The target here is 2-oxo-4-hydroxy-4-carboxy-5-ureidoimidazoline decarboxylase from Bacteria, an enzyme of urate breakdown, and the binder is a 64-residue minibinder. No one measured anything: the structures are computed, and each effect on binding is a call based on how a structure prediction model scored the interface.

Target sequence: MKLQQFNQASAAEARTLIAHCVALEDWITALVAQRPYHTVERLLQRSDALARQWEGAVLSQALSAHPRIGERGQGRGKEVQLSAGEQSGVNADDDRLKQALHVGNIAYERRFGRVFLIRAKGRSGEEILAELHRRLDNDAQQEQQEALAQLREITLLRLKETFR

Starting binder sequence: MKIEDLTEEELKELIKKKAPEIKNHPILIEIFPFDDGSIYIVVYYYDNNGRPKFHDILRFEDLQ

In silico complex, binder last:
């Protein structure tokens, strides 16, 4: 999508163009309200600045559409399609890896009360499993900060791909 | 050996043999069987304050 299209769209249309990046109304509204952006880099910088203000309360809100790693999402639209592409490093035919991720996801959700978040693009399935095991041992505050950092990375990646 | 031939305490003792760092702690386990016969075990141990801490996710086949 061209940046000029985003800058010139109605507020309602502009919201629909970026809503798939993260399900956070305050972020969407603020990013649309601060148009126009001179460059894609300025847009990305403003997005990152907004995302660095996120606190733990946003995690439950943002995770409503995010599928478990190694599993397909149940929702519809662009978020489901992007999540599938973001997991391209996970071998769907490796039953051992899928089983370990399934068990790890359940353990993570029981321990922290939310789905496991990781920027999967650029990581192998084994790297993702290793991070899941490491983060299962985090205390709640440390894990909240790591989950927020991953949400910022995922959001930035989706926004970059939207305006590539 | 099949997992159903073991009591929970026998299974915990097998796990502790493979994990000397937690052998002196009470442990909690959760068992996840799959259709292909694989069995995964999530292992926690209780620290000195009585709080469960994650130890590992094991395959039962690897304890044998």

The starting design laid three β-strands across target helices, touching two stretches of the target's sequence: R96 to R111, and L129 to D137. On strand 1, the binder's E30 formed a salt bridge with target R110, F32 packed against V103 and I106, and F34 sat on Q99, H102 and V103. In the loop after it, D36 hydrogen-bonded to Q99 but lay close to D95, another acid. On strand 2, Y40 hydrogen-bonded to Q99 and to the backbone of R96 while packing on Q99, A100 and V103, and V42 covered A107. On strand 3, F54 packed on H133 and L136, I57 on V103 and H133, and R59 on R96. So the middle of the site was greasy, with charged and polar contacts around it. Each step below was compared with the current lead, meaning the best design up to that point.

The first step combined two mutations, S38I on strand 2 and P52Y on strand 3. Model output for the pair: impaired binding to the target, so the starting design stayed the current lead. S38 had only grazed target Q99, while I38 packed against R96. Position 52 stayed at the edge of R111 either way. Elsewhere, F54 lost its packing on H133. An oily side chain against a charged arginine may be a poor trade, but the two mutations weren't separated.

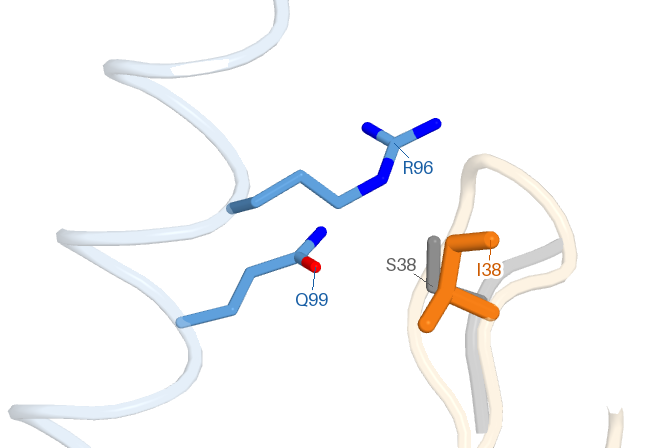
Close-up of S38I near target residues R96 and Q99, with the old side chain in gray, the new one in orange and the target's residues in blue. These views use one predicted model apiece and draw its polar contacts as dashes; a bond that most other predictions lack is treated as absent in the text.

The next step combined Y44W on strand 2 with I57W on strand 3. With both mutations, the binder was expected to bind more tightly, and the double mutant became the current lead. Y44 had barely met A107, whereas W44 packed on A107 and R111. I57 had touched V103 and H133; W57 reached G104, L129, L132, H133 and L136. D56 also picked up a hydrogen bond to H133, while Y40 lost its bond to Q99. The likely reason is size: two large aromatic rings cover more of a mostly greasy surface. How much each contributed is unknown.

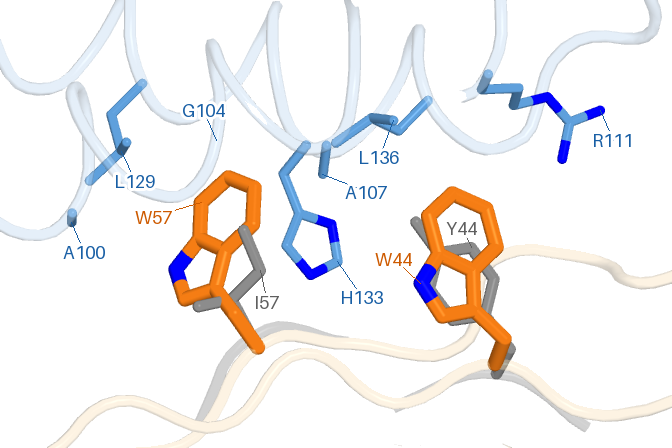
Close-up of Y44W and I57W with target residues A100, G104, A107, R111, L129, H133 and L136.

Then came I15V, on helix 1, together with W44Y. The combined change seemed to hurt, and by a wide margin in the prediction, so the lead was unchanged. Residue 15 had no steady contact with the target before or after. At position 44, the tyrosine only skimmed A107 and R110, where the tryptophan had packed on A107 and R111, and W57 lost its contact with L132. The smaller ring probably covered less, though I15V can't be ruled out as a contributor.

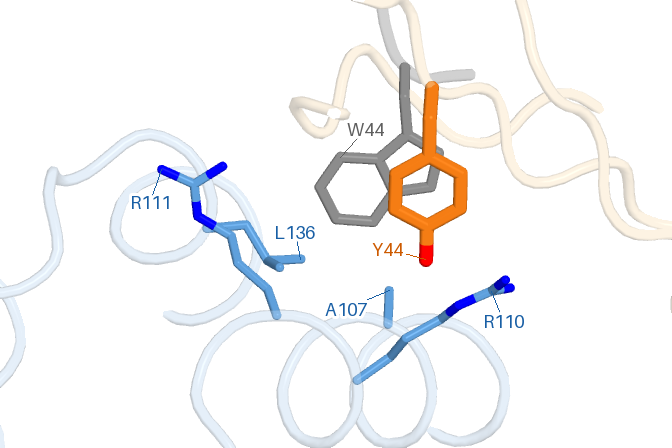
Close-up of W44Y with target residues A107, R110, R111 and L136.

W44A was tried next, by itself. So, the W44A variant versus the current lead: the variant was predicted to bind much more weakly, and W44 stayed. The model gave no trustworthy placement for the variant, so its new contacts can't be read. What can be said is that alanine has no ring to lay over A107 and R111, and that loss is a plausible cause.

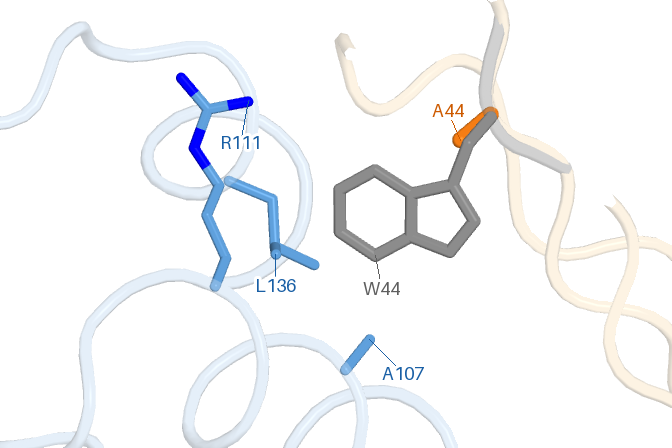
Close-up of W44A, laid onto the earlier design's pose, with target residues A107, R111 and L136.

The following step joined W44Y to R59W, on strand 3. The pair was predicted to render the binder far less potent than the current lead, which was kept. In the lead, W44 packed on A107 and R111, while R59 packed on R96 despite the like charge. The variant's pose was too uncertain to show what replaced those contacts. Giving up the larger ring at 44 may have mattered, but R59W changed at the same time, so the blame can't be assigned.

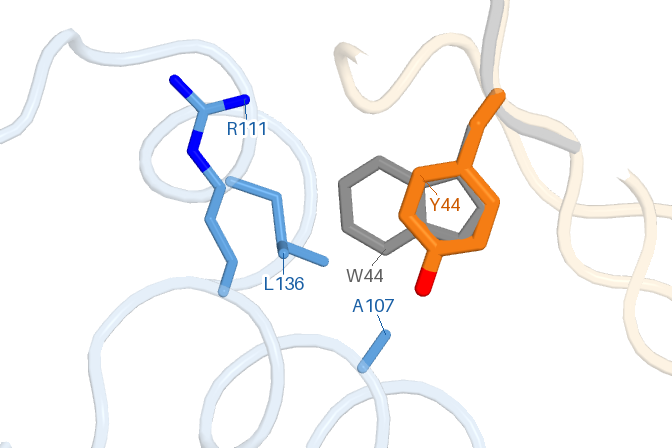
Close-up of W44Y, laid onto the earlier design's pose, with target residues A107, R111 and L136.

Next, W44Q was paired with K53E on strand 3. Together they likely made the binder a much looser one than the current lead, according to the model, and neither was carried forward. W44 had been packing on A107 and R111, and K53 had sat near R111, positive beside positive. An acid at 53 might look like a fix for that clash, yet the model couldn't settle on a pose. A polar glutamine is a weak stand-in for a tryptophan on a greasy patch, which may be part of the story.

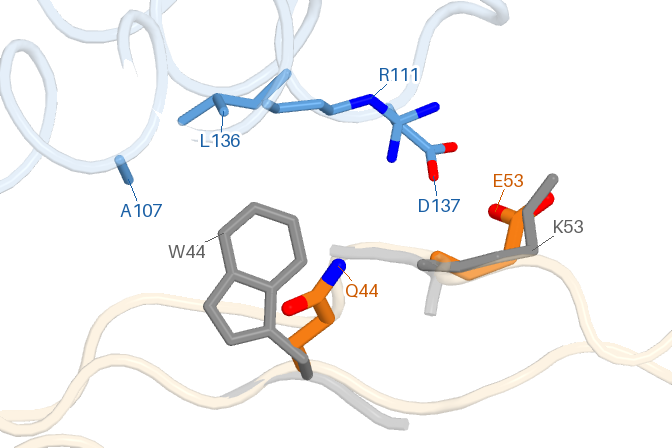
Close-up of W44Q and K53E, laid onto the earlier design's pose, with target residues A107, R111, L136 and D137.

D36T, in the loop after strand 1, came alone. Model output for D36T: strongly impaired binding to the target, so D36 stayed. The aspartate had been hydrogen-bonding to Q99. Threonine is also polar, but it is shorter and carries no charge, so it may not have replaced that contact. With no reliable pose for the variant, this remains a guess.

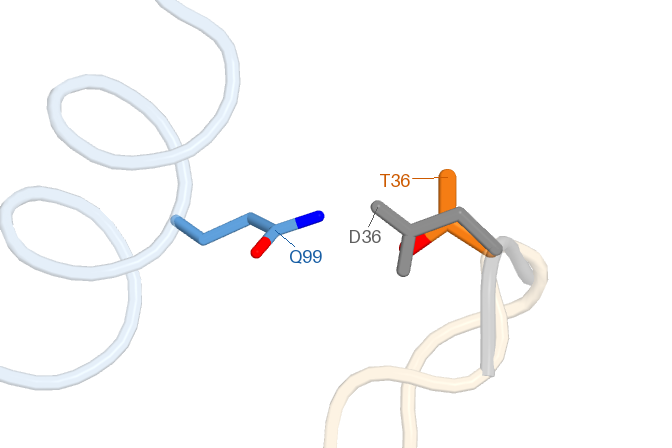
Close-up of D36T, laid onto the earlier design's pose, with target residue Q99.

E30T, on strand 1, was also a single mutation. With E30T, the binder was expected to bind far less tightly, and E30 was retained. The glutamate had formed a salt bridge with target R110. Threonine has no charge to offer an arginine, which is the simplest explanation, although the variant's own contacts could not be resolved.

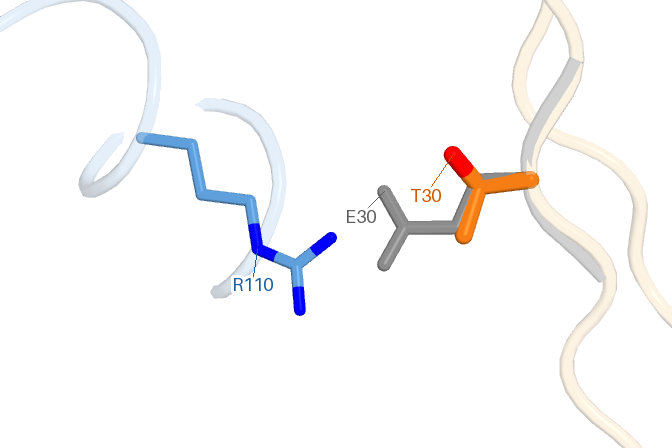
Close-up of E30T, laid onto the earlier design's pose, with target residue R110.

K53H and W57Y, both on strand 3, were then introduced together. The double change seemed to hurt badly in the model, and the current lead held. W57 had been packing on G104, L129, L132, H133 and L136, and K53 was still close to the like-charged R111. Tyrosine is aromatic but smaller than tryptophan, so it may have filled that broad contact less well. The model was unsure of the pose, and K53H could have contributed.

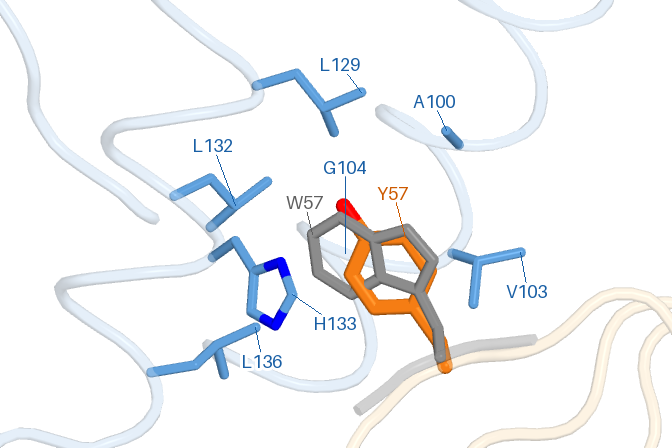
Close-up of W57Y with target residues A100, V103, G104, L129, L132, H133 and L136.

The next step was F32I on strand 1. So, the F32I variant versus the current lead: the variant was predicted to bind tighter, and it became the new lead. Both side chains packed on V103 and I106. Elsewhere contacts were actually lost: Y40 no longer bonded to the backbone of R96 or packed on A100, and W57 let go of L132. The contact list therefore doesn't explain the gain. One possibility is that a compact aliphatic side chain suits the aliphatic V103 and I106 better than a ring does.

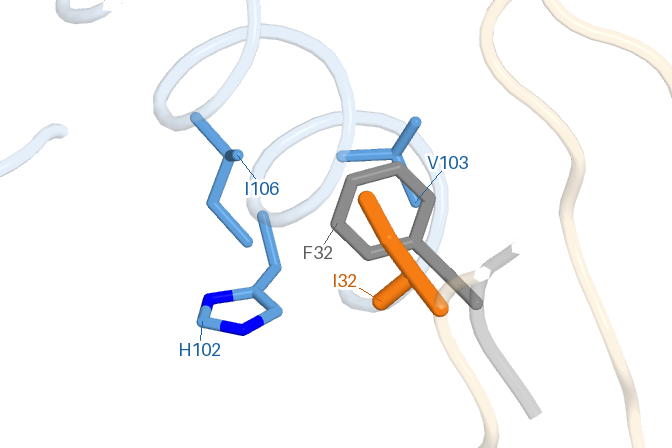
Close-up of F32I with target residues H102, V103 and I106.

D56Y and R59E, both on strand 3, followed as a pair. They were predicted to render the binder far less potent than the current lead, so both were dropped. E59 did form a salt bridge with R96, where R59 had been a like charge. But Y56 had no steady target contact, while D56 had hydrogen-bonded to H133, and F54 lost its packing on H133. The new salt bridge evidently didn't make up for the rest, and the losses around H133 are the likelier problem.

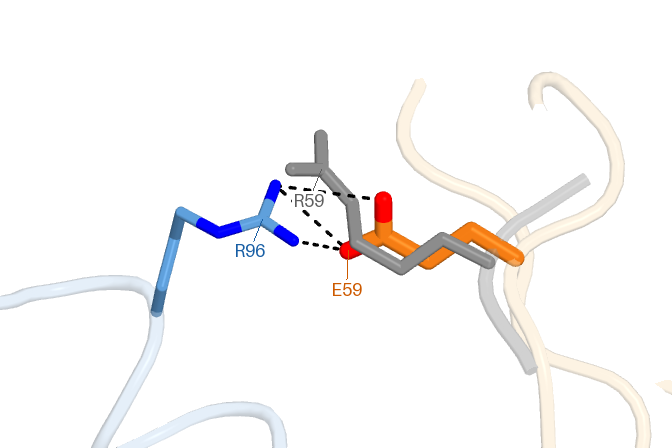
Close-up of R59E with target residue R96.

Next came D36N with Y40H, in the loop and on strand 2. The pair likely made the binder much looser than the current lead, in the model's view, and both original residues stayed. D36 had been hydrogen-bonding to Q99, and Y40 had both bonded to Q99 and packed on Q99 and V103. Histidine's smaller ring may cover less there. No dependable pose came out, and the two mutations weren't tested apart.

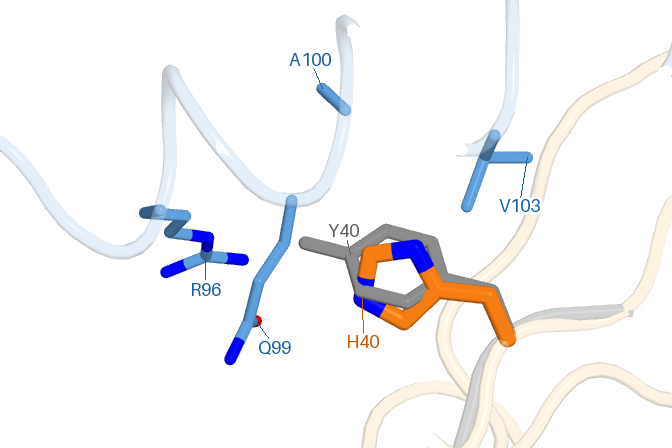
Close-up of Y40H, laid onto the earlier design's pose, with target residues R96, Q99, A100 and V103.

D56F was tested alone. Model output for D56F: severely impaired binding to the target, so D56 was kept. The aspartate's hydrogen bond to H133 disappeared, and F56 made no steady contact in its place. Phenylalanine's side chain can't hydrogen-bond, which fits the loss.

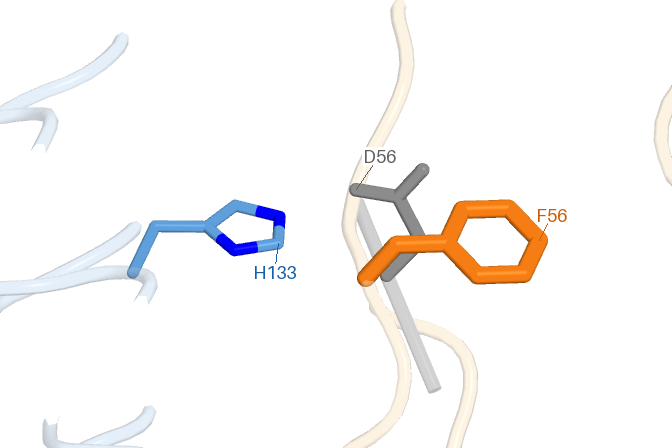
Close-up of D56F with target residue H133.

P52Y then returned, this time alongside K53R. With the two together, the binder was expected to bind more tightly, and the pair was carried forward as the new lead. Y52 formed a hydrogen bond to R111 through its backbone, not its ring. K53 had barely met R111, while R53 formed a salt bridge with D137. F54 also gained packing on D137 and a backbone hydrogen bond to it. The opposite charges of R53 and D137 probably helped, though P52Y's share is unknown.

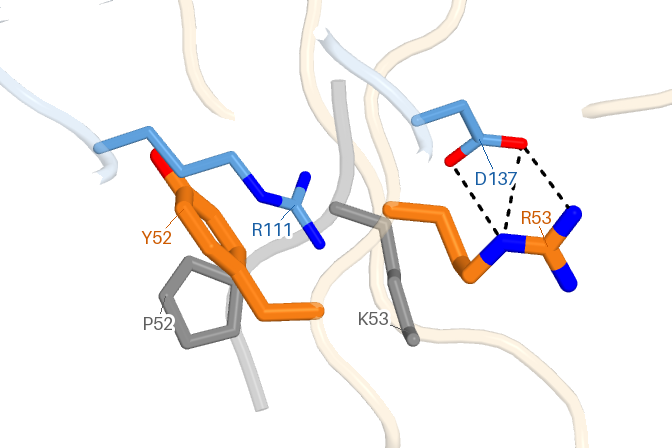
Close-up of P52Y and K53R with target residues R111 and D137.

W57N was a single mutation on strand 3. The change seemed to hurt a great deal in the prediction, and W57 stayed. N57 kept V103 and gained a hydrogen bond to H133, but packing on G104, L129, H133 and L136 went, as did D56's bond to H133. A small polar side chain probably can't make up for that much lost aromatic surface.

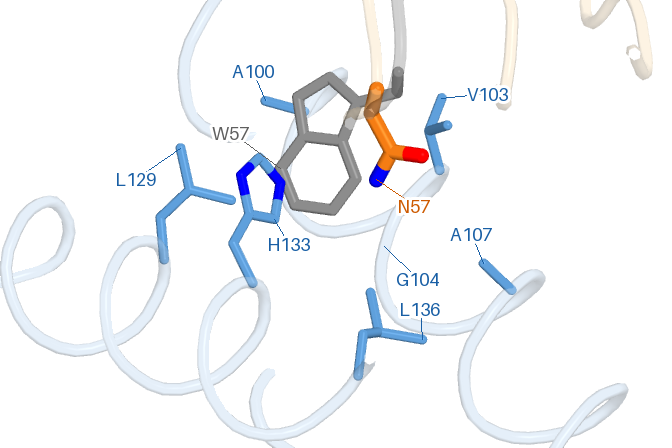
Close-up of W57N with target residues A100, V103, G104, A107, L129, H133 and L136.

R59L, also on strand 3, was made alone. So, the R59L variant versus the current lead: the two were predicted to bind about the same, and the lead kept R59. The arginine had packed on R96 while sitting near its like charge; the leucine only brushed R96. Losing the packing and losing the repulsion may roughly cancel.

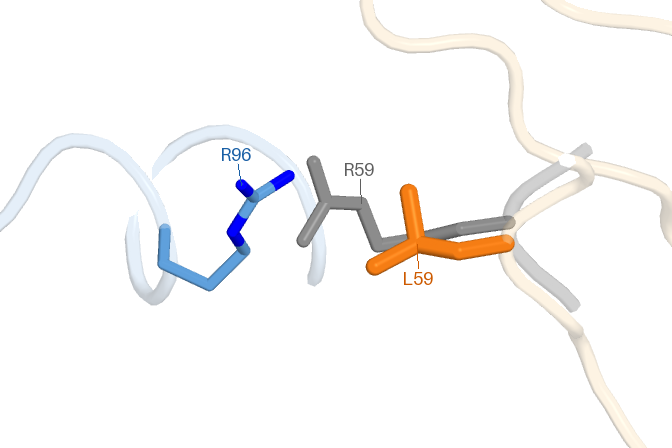
Close-up of R59L with target residue R96.

That leaves the lead from the P52Y and K53R step as the overall best. It differs from the starting design by F32I, Y44W, P52Y, K53R and I57W, and is predicted to bind far better than the start.

Final binder sequence: MKIEDLTEEELKELIKKKAPEIKNHPILIEIIPFDDGSIYIVVWYYDNNGRYRFHDWLRFEDLQ

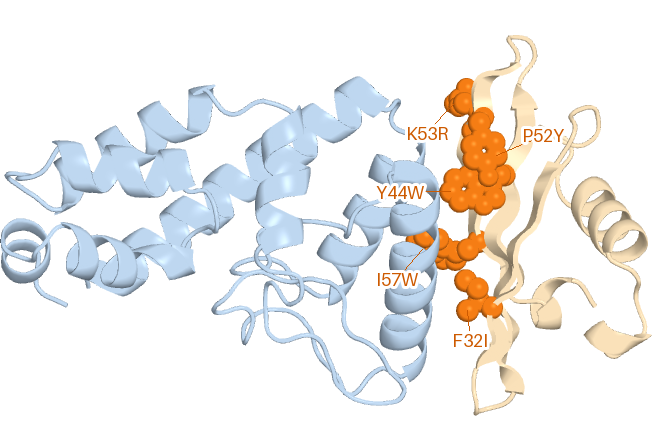
The whole final complex, with the target in pale blue, the binder in pale orange and the side chains that differ from the start as orange spheres.

Taken together, the predictions favor a binder that covers the greasy middle of this site and matches the charges around it. Position 57 wants a tryptophan over V103, G104, L129, H133 and L136: asparagine alone did badly, and tyrosine did badly alongside K53H. Position 44 also favors tryptophan, over A107 and R111. Alanine alone was costly there, while tyrosine and glutamine failed only in combinations. At 32, facing V103 and I106, isoleucine was preferred to phenylalanine.

The polar positions look just as demanding. Keep an acid at 30 for R110, and aspartates at 36 for Q99 and at 56 for H133; threonine at 30 or 36, or phenylalanine at 56, was predicted to be very costly. Arginine at 53 can pair with D137, though it was only tested with P52Y. P52Y itself sat in one losing pair and one winning pair, so its own value is open. Position 59 is more forgiving, since leucine matched arginine, but tryptophan and glutamate there appeared only in losing pairs. Y40 is best left alone, with the caveat that histidine was tried only alongside D36N. F34, V42 and F54 pack on the target and D62 forms a salt bridge with R96 in the final model, but none of them was varied.

What to avoid, then, is shrinking the two tryptophans or swapping out the acids that hold R110, Q99 and H133. A new contact is also no guarantee: E59 gained a salt bridge and N57 a hydrogen bond, and both variants were still predicted to bind far worse.